Substitutions in a minibinder against an Alicyclobacillus hydrolase

The target is the putative metal-dependent hydrolase JZ786_18640 from Alicyclobacillus.

Target sequence: MDLSYPIGKPQIPETLNDTVIESWIRDVEAAPALLRQAVAGLDEGQLDSPYRPDGWTVRQVVHHLADTHLHTYTNFKHALTEENPPIKPIDINAWAQLPDSMSGDIEMSLLMFQGIQSRWAVLLRSMTRQDFERSFEHPKSGLRNLGTILGVYAWHAKHHTAHITKLRERMGW

Starting binder: QEVKDGRTFEQRLEDIEEKMKAIQKGKAEPTEEDLREIDELLEIALARGDDEALISAAYMSAIYAMLLR

Modelled complex:
């Protein structure tokens, strides 16, 4: 397993069923505590270390998770209240270079991520199977259904959390 | 290799994304070759650390797998 891909590719099954959806919702609910555990006790120098050569710092990864999951959460709300609404993608690399991502206290985004994932889980648990078939429209690739996006983003949080835990293992932190 | 048939990674990703839109409109059909292309792009996105491309390719990989069953 290389430094960029510590938990492998997302594993999205051919059929989305209640068991799979429940598993992903549990991942959404668990992600904030796991992220907080992953960064616990790191000092400022450790937080400002890249998780891989030429990669983002641990600090940037934490802020990125909050940013991208906020964005996804709001896109879910758009897709549930509108028919195939267009969404505006974010420029993740440009956002990672903003001052709040470069030097911001990670506690800000740990709290934000916790609130986002908690609200998202409440919404997800209220959704019917038809709701998971709803979509939003991405300008590059078209319609993206909510069920598949949930699976991708449940993996995404684990993916980036693993970047941090694997760095700690390598460095003996 | 990121370049294939004279197309850059970015061009390859754009082409498959456009085809996804065409499939959604009933103007094209998914193929097993498309899925192989998407999986190659996924590997490249991971190696580059390109999170936006990664999410797009991961999503499309899942959808193509479902459509081809």
């Amino acid at each position: 397993m290389d430094l960029s891909y510590p938990i492998g590719k997302p594993q999205i099954p051919e059929t989305l069923n209640d068991t799979v959806i429940e598993s992903w919702i549990r991942d959404v609910e668990a992600a904030p505590a796991l992220l907080r555990q992953a960064v616990a006790g790191l000092d400022e120098g450790q937080l400002d270390s890249p998780y891989r050569p030429d990669g983002w710092t641990v600090r940037q990864v934490v802020h990125h998770l909050a940013d991208t999951h906020l964005h996804t959460y709001t896109n879910f709300k758009h897709a549930l209240t509108e028919e195939n609404p267009p969404i505006k993608p974010i420029d993740i690399n440009a956002w990672a270079q903003l001052p709040d991502s470069m030097s911001g206290d990670i506690e800000m985004s740990l709290l934000m991520f916790q609130g986002i994932q908690s609200r998202w889980a409440v919404l997800l648990r209220s959704m019917t199977r038809q709701d998971f078939e709803r979509s939003f429209e991405h300008p590059k690739s078209g319609l993206r259904n909510l069920g598949t996006i949930l699976g991708v983003y449940a993996w995404h949080a684990k993916h980036h959390t693993a970047h941090i835990t694997k760095l700690r293992e390598r460095m003996g932190w | 290799q990121e370049v294939k048939d004279g197309r850059t990674f970015e061009q390859r990703l754009e082409d498959i994304e456009e085809k996804m839109k065409a499939i959604q409109k009933g103007k094209a059909e998914p193929t097993e070759e498309d899925l192989r292309e998407i999986d190659e792009l996924l590997e490249i996105a991971l190696a580059r650390g390109d999170d936006e491309a990664l999410i797009s390719a991961a999503y499309m990989s899942a959808i193509y797998a479902m459509l081809l069953r």

All structures and binding effects described here come from computation, not measurement.

1. The S56D form of the binder is predicted to grip the target less tightly than the starting design, our initial reference. In helix 3, S56 only grazes target R144, whereas aspartate forms a salt bridge with it. The contacts do not explain the decline, but they show that a new charge pair is no guarantee of a gain. S56 stays.

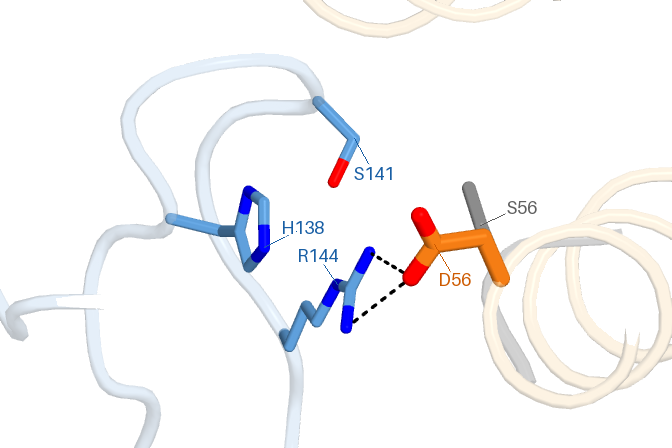
S56D near target H138, S141 and R144, with the old side chain in gray, the new one in orange and target residues in blue. Dashes in these pictures mark polar contacts in a single prediction; some don't hold up in repeat predictions, and the text doesn't count them.

2. When Y59F is applied, the modelled hold on the target weakens. Y59, in helix 3, lies against target R144, T148 and I149 and hydrogen-bonds to the side chain and backbone of N145. Phenylalanine keeps the packing and adds target L143 but loses the bonds, and binder M66 parts from target L16. The tyrosine hydroxyl appears to matter, and Y59 stays.

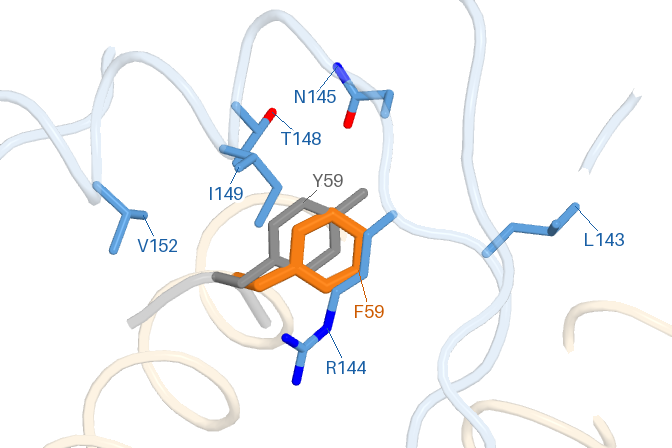
Y59F among target L143, R144, N145, T148 and I149.

3. If I55K is introduced, binding is predicted to suffer severely. I55, in helix 3, nestles against target V152, Y153 and H156. The lysine variant cannot be placed reliably, so its contacts are unknown, but burying a charge in this largely nonpolar patch is probably costly. The reference stands.

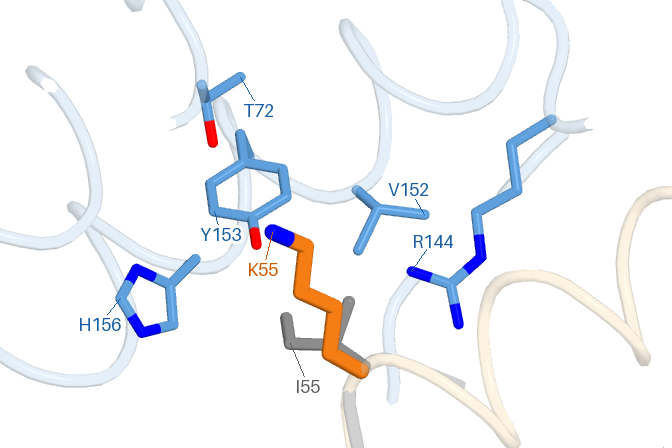
I55K, overlaid on the earlier design's pose, near target V152, Y153 and H156.

4. Bearing the E43D substitution, the binder is expected to bind with about the same strength. Either acid at this helix 2 position forms a salt bridge with target K9, suggesting that the pairing tolerates a shorter side chain. The variant is not adopted.

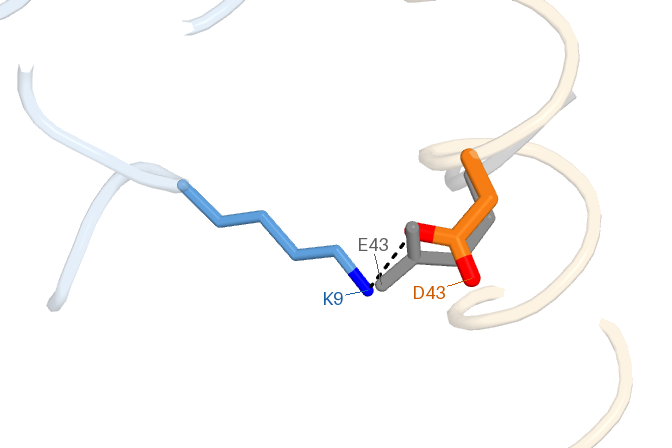
E43D beside target K9.

5. With Q24Y in place, predicted binding is far weaker than for the reference. Q24, in helix 1, rests on target G142 and L143 and hydrogen-bonds to the L143 backbone. No dependable arrangement emerges for the variant. A bulky ring may fit poorly where a slim amide approaches the target's main chain, and Q24 stays.

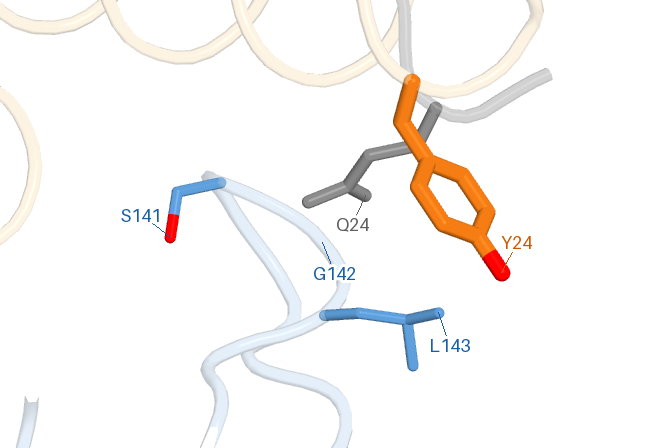
Q24Y beside target S141, G142 and L143.

6. The Y59L form is computed to grip far less tightly, and is set aside. Its placement is uncertain, but leucine lacks both the hydroxyl and the ring that lies against target R144, T148 and I149. Since phenylalanine costs less, the aromatic ring probably contributes in its own right.

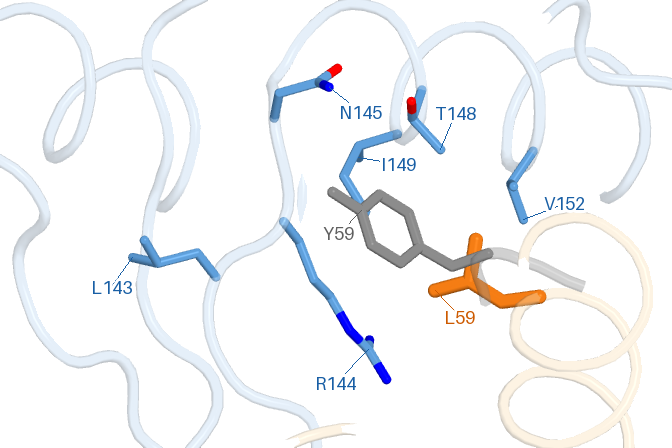
Y59L among target R144, N145, T148 and I149.

7. When E17R is applied, binding is expected to weaken sharply. E17, in helix 1, sits against target K140 and S141, while the variant yields no trustworthy complex. Placing a positive charge beside that lysine is a plausible cause, although the glutamate makes no salt bridge to it. E17 stays.

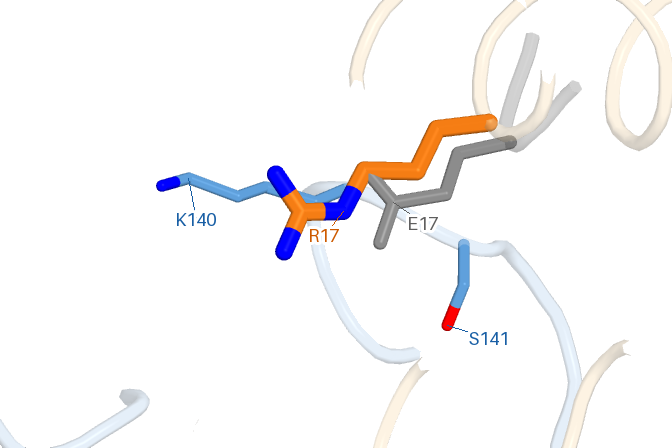
E17R beside target K140 and S141.

8. If A58V and R69H are introduced together, the prediction is essentially no change. In helix 3, A58 touches target P10 and V152, and valine keeps only P10. At the binder's C-terminus, histidine still lies against target E14 but replaces arginine's salt bridge with a hydrogen bond. Binder A47 also loses its backbone hydrogen bond to target R52. The two effects may be small or may cancel, and neither substitution is kept.

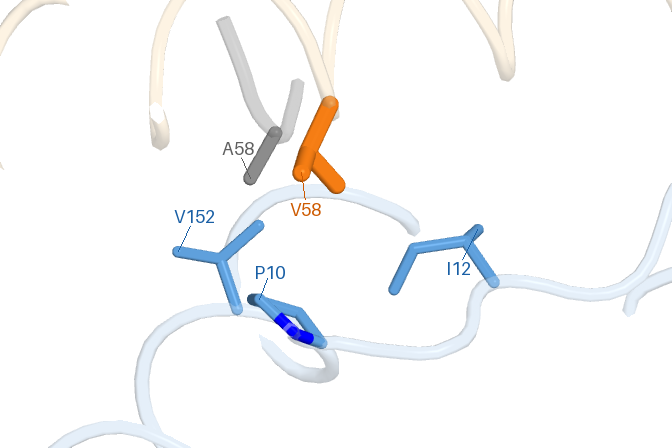
A58V near target P10, I12 and V152.

9. Bearing M66Q, the binder is predicted to bind far more strongly, and this variant becomes the reference. Late in helix 3, methionine contacts target E14 and L16, while glutamine contacts only E14. Elsewhere, binder L46 gains packing against target K9, and binder Y59 gains a hydrogen bond to the target L143 backbone. A polar amide may suit the neighbourhood of E14 better, or the benefit may come from a small resettling of the interface.

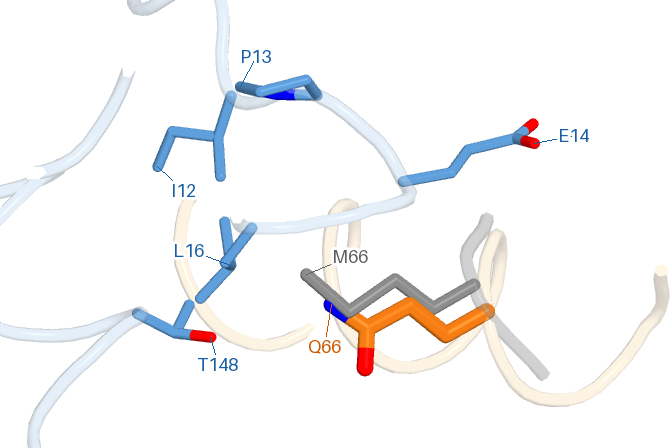
M66Q near target I12, P13, E14 and L16.

10. With E52I and S56Y in place, computed binding is far weaker than for the reference, and both are dropped. In helix 3, E52 forms a salt bridge with target K140, and S56 skims target R144. The variant has no reliable placement. Loss of the charge, crowding by the ring or both could be responsible.

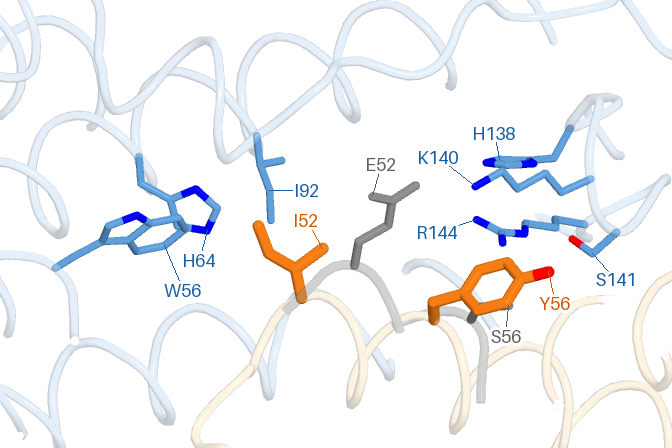
E52I and S56Y, overlaid on the earlier design's pose, near target I92, K140 and R144.

11. The form carrying E43D and A47E is predicted to grip more tightly, and becomes the reference. Both lie in helix 2. D43 keeps the salt bridge to target K9 and adds a backbone hydrogen bond with target Y5. A47, which by now has a backbone hydrogen bond with target S4, gives way to a glutamate that only brushes target S4, Y5 and R52. Binder L46 picks up a backbone bond with S4, while binder Y59 loses its bond to target L143. E43D alone was neutral in an earlier background, which points to A47E or the combination without separating them.

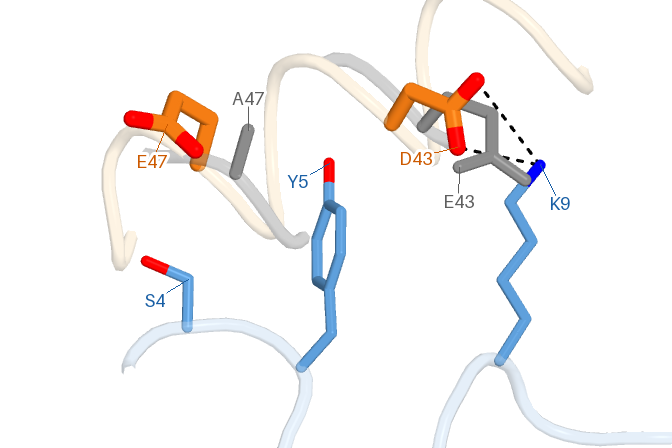
E43D and A47E near target S4, Y5 and K9.

12. When Q24F is applied, modelled binding weakens greatly, and Q24 again stays. As with tyrosine, the variant cannot be positioned with confidence. Phenylalanine's side chain cannot hydrogen-bond to the target L143 backbone, and the two results together suggest that this site disfavors aromatic bulk.

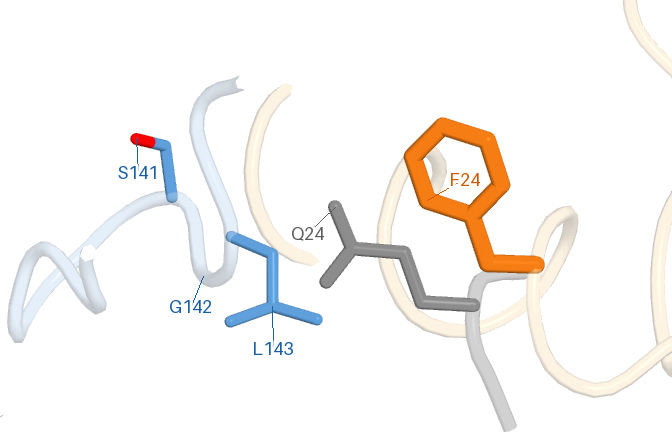
Q24F beside target S141, G142 and L143.

13. If K21Y and I63H are introduced, the predicted result is impaired binding. In helix 1, K21 hydrogen-bonds to the target P139 backbone and runs along K140, S141 and G142. Tyrosine trades the P139 and K140 contacts for packing and a hydrogen bond with target E137. In helix 3, I63 rests on target T148, whereas histidine scarcely reaches target N145. Either loss could account for the decline, and neither substitution is kept.

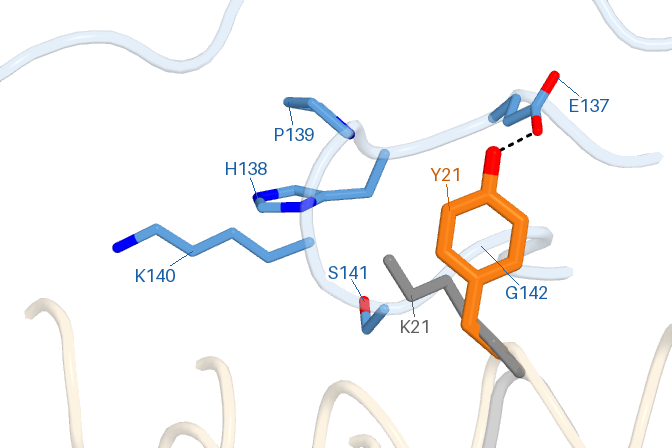
K21Y beside the target stretch from E137 to G142.

14. Bearing I55V and Y59H, the binder is expected to bind less strongly, so the reference stands. Valine retains target V152 and Y153 but misses H156. Histidine keeps tyrosine's packing but not its hydrogen bonds to target N145. Binder L46, L54 and A58 also lose contacts, and binder E52 settles against target I92, near the like charge of target D91. Both smaller side chains may fit less well, but their shares cannot be separated.

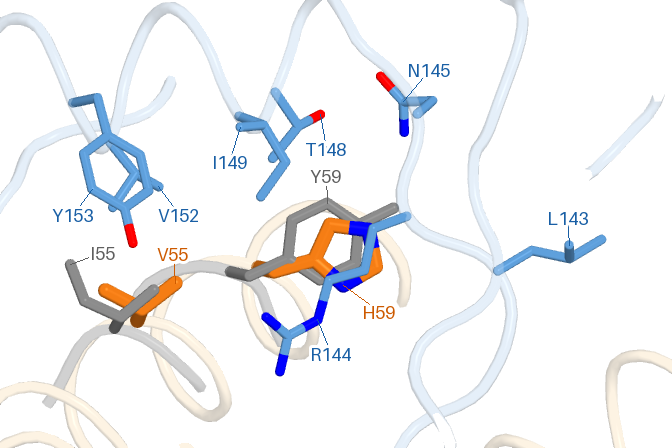
I55V and Y59H among target R144, N145, T148, I149, V152 and Y153.

15. With A65R in place, predicted binding is about the same as for the reference. Alanine and arginine alike make only glancing contact with target E14 from helix 3. Binder R69 loses its salt bridge to E14, and binder A58 loses contact with target P10. The added charge apparently finds no firm partner, and A65 stays.

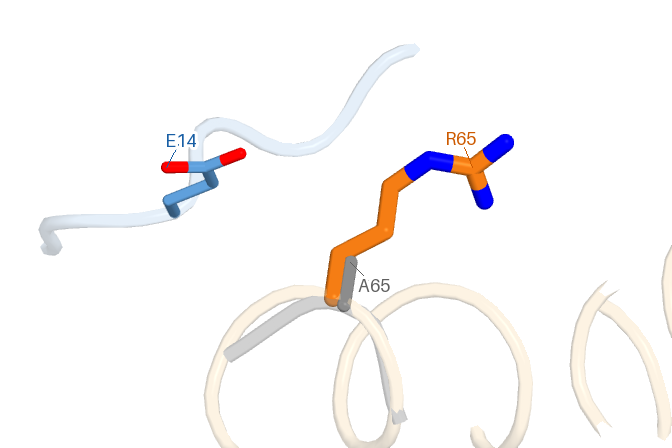
A65R beside target E14.

16. The form carrying L46F and E52D is computed to grip less tightly, and is dropped. In helix 2, L46 contacts target Y5, K9 and W155 and makes a backbone hydrogen bond with S4. Phenylalanine exchanges S4 and W155 for target G8 and H159. Binder E52 now only grazes target P89, I90 and I92; aspartate sits against I92, while neighbouring binder D51 loses its packing with target H64. Either disturbance might be the cause.

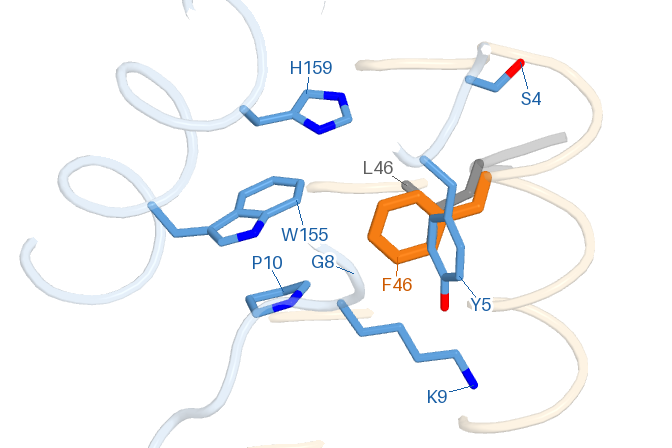
L46F among target S4, Y5, G8, K9, W155 and H159.

17. When L54A is applied, binding is predicted to strengthen, and the substitution is kept. In helix 3, leucine lies against target W155 and H159, whereas alanine makes no lasting contact. Binder D39 gains a backbone hydrogen bond with target K9, and binder D43 a hydrogen bond to target Y5. The bond from binder L46 to target S4 and the salt bridge from binder R69 to target E14 disappear. Removing bulk may let helix 2 settle more comfortably against the target's N-terminal loop.

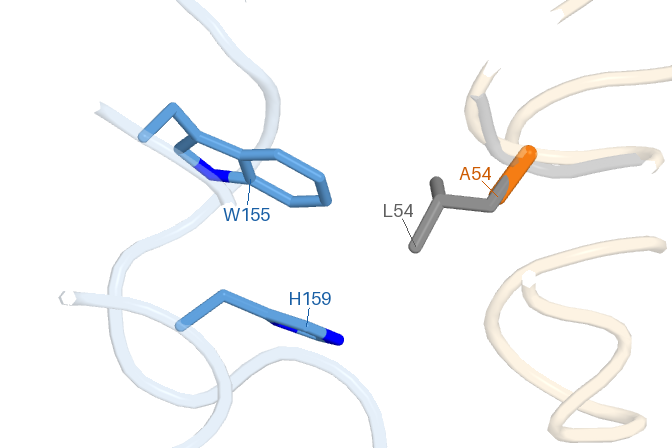
L54A beside target W155 and H159.

The best design overall carries E43D, A47E, L54A and M66Q. It is predicted to bind far better than the start, and its interface is modelled with confidence.

Final binder: QEVKDGRTFEQRLEDIEEKMKAIQKGKAEPTEEDLREIDELLDIALERGDDEAAISAAYMSAIYAQLLR

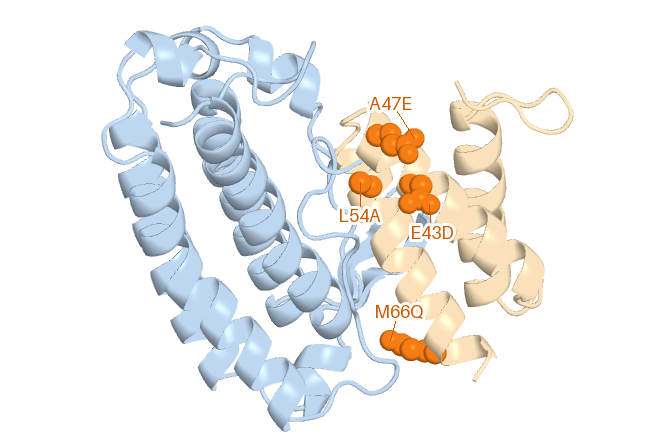
The whole final complex, with the target in pale blue, the binder in pale orange and the side chains that differ from the start as orange spheres.

For this target, the predictions favor a helix 3 with nonpolar I55 against target V152, Y153 and H156, and with Y59 offering both a ring for packing and a hydroxyl for target N145. They prefer alanine to leucine at binder position 54, serine to aspartate at 56, and glutamine to methionine at 66. Binder D51 hydrogen-bonds to target H64, H156 and H160, although no substitution tests its importance.

On the flanks, they favor binder E17, K21 and Q24 along target P139 to L143, an acid at binder position 43 for target K9, and binder L46 against target Y5 and W155. Binder E47 is supported only together with D43, and the evidence for K21 and L46 also comes from paired substitutions. The changes to the binder that the predictions most strongly disfavor are a positive charge at 17 or 55, an aromatic ring at 24, loss of the ring at 59, and E52I combined with S56Y.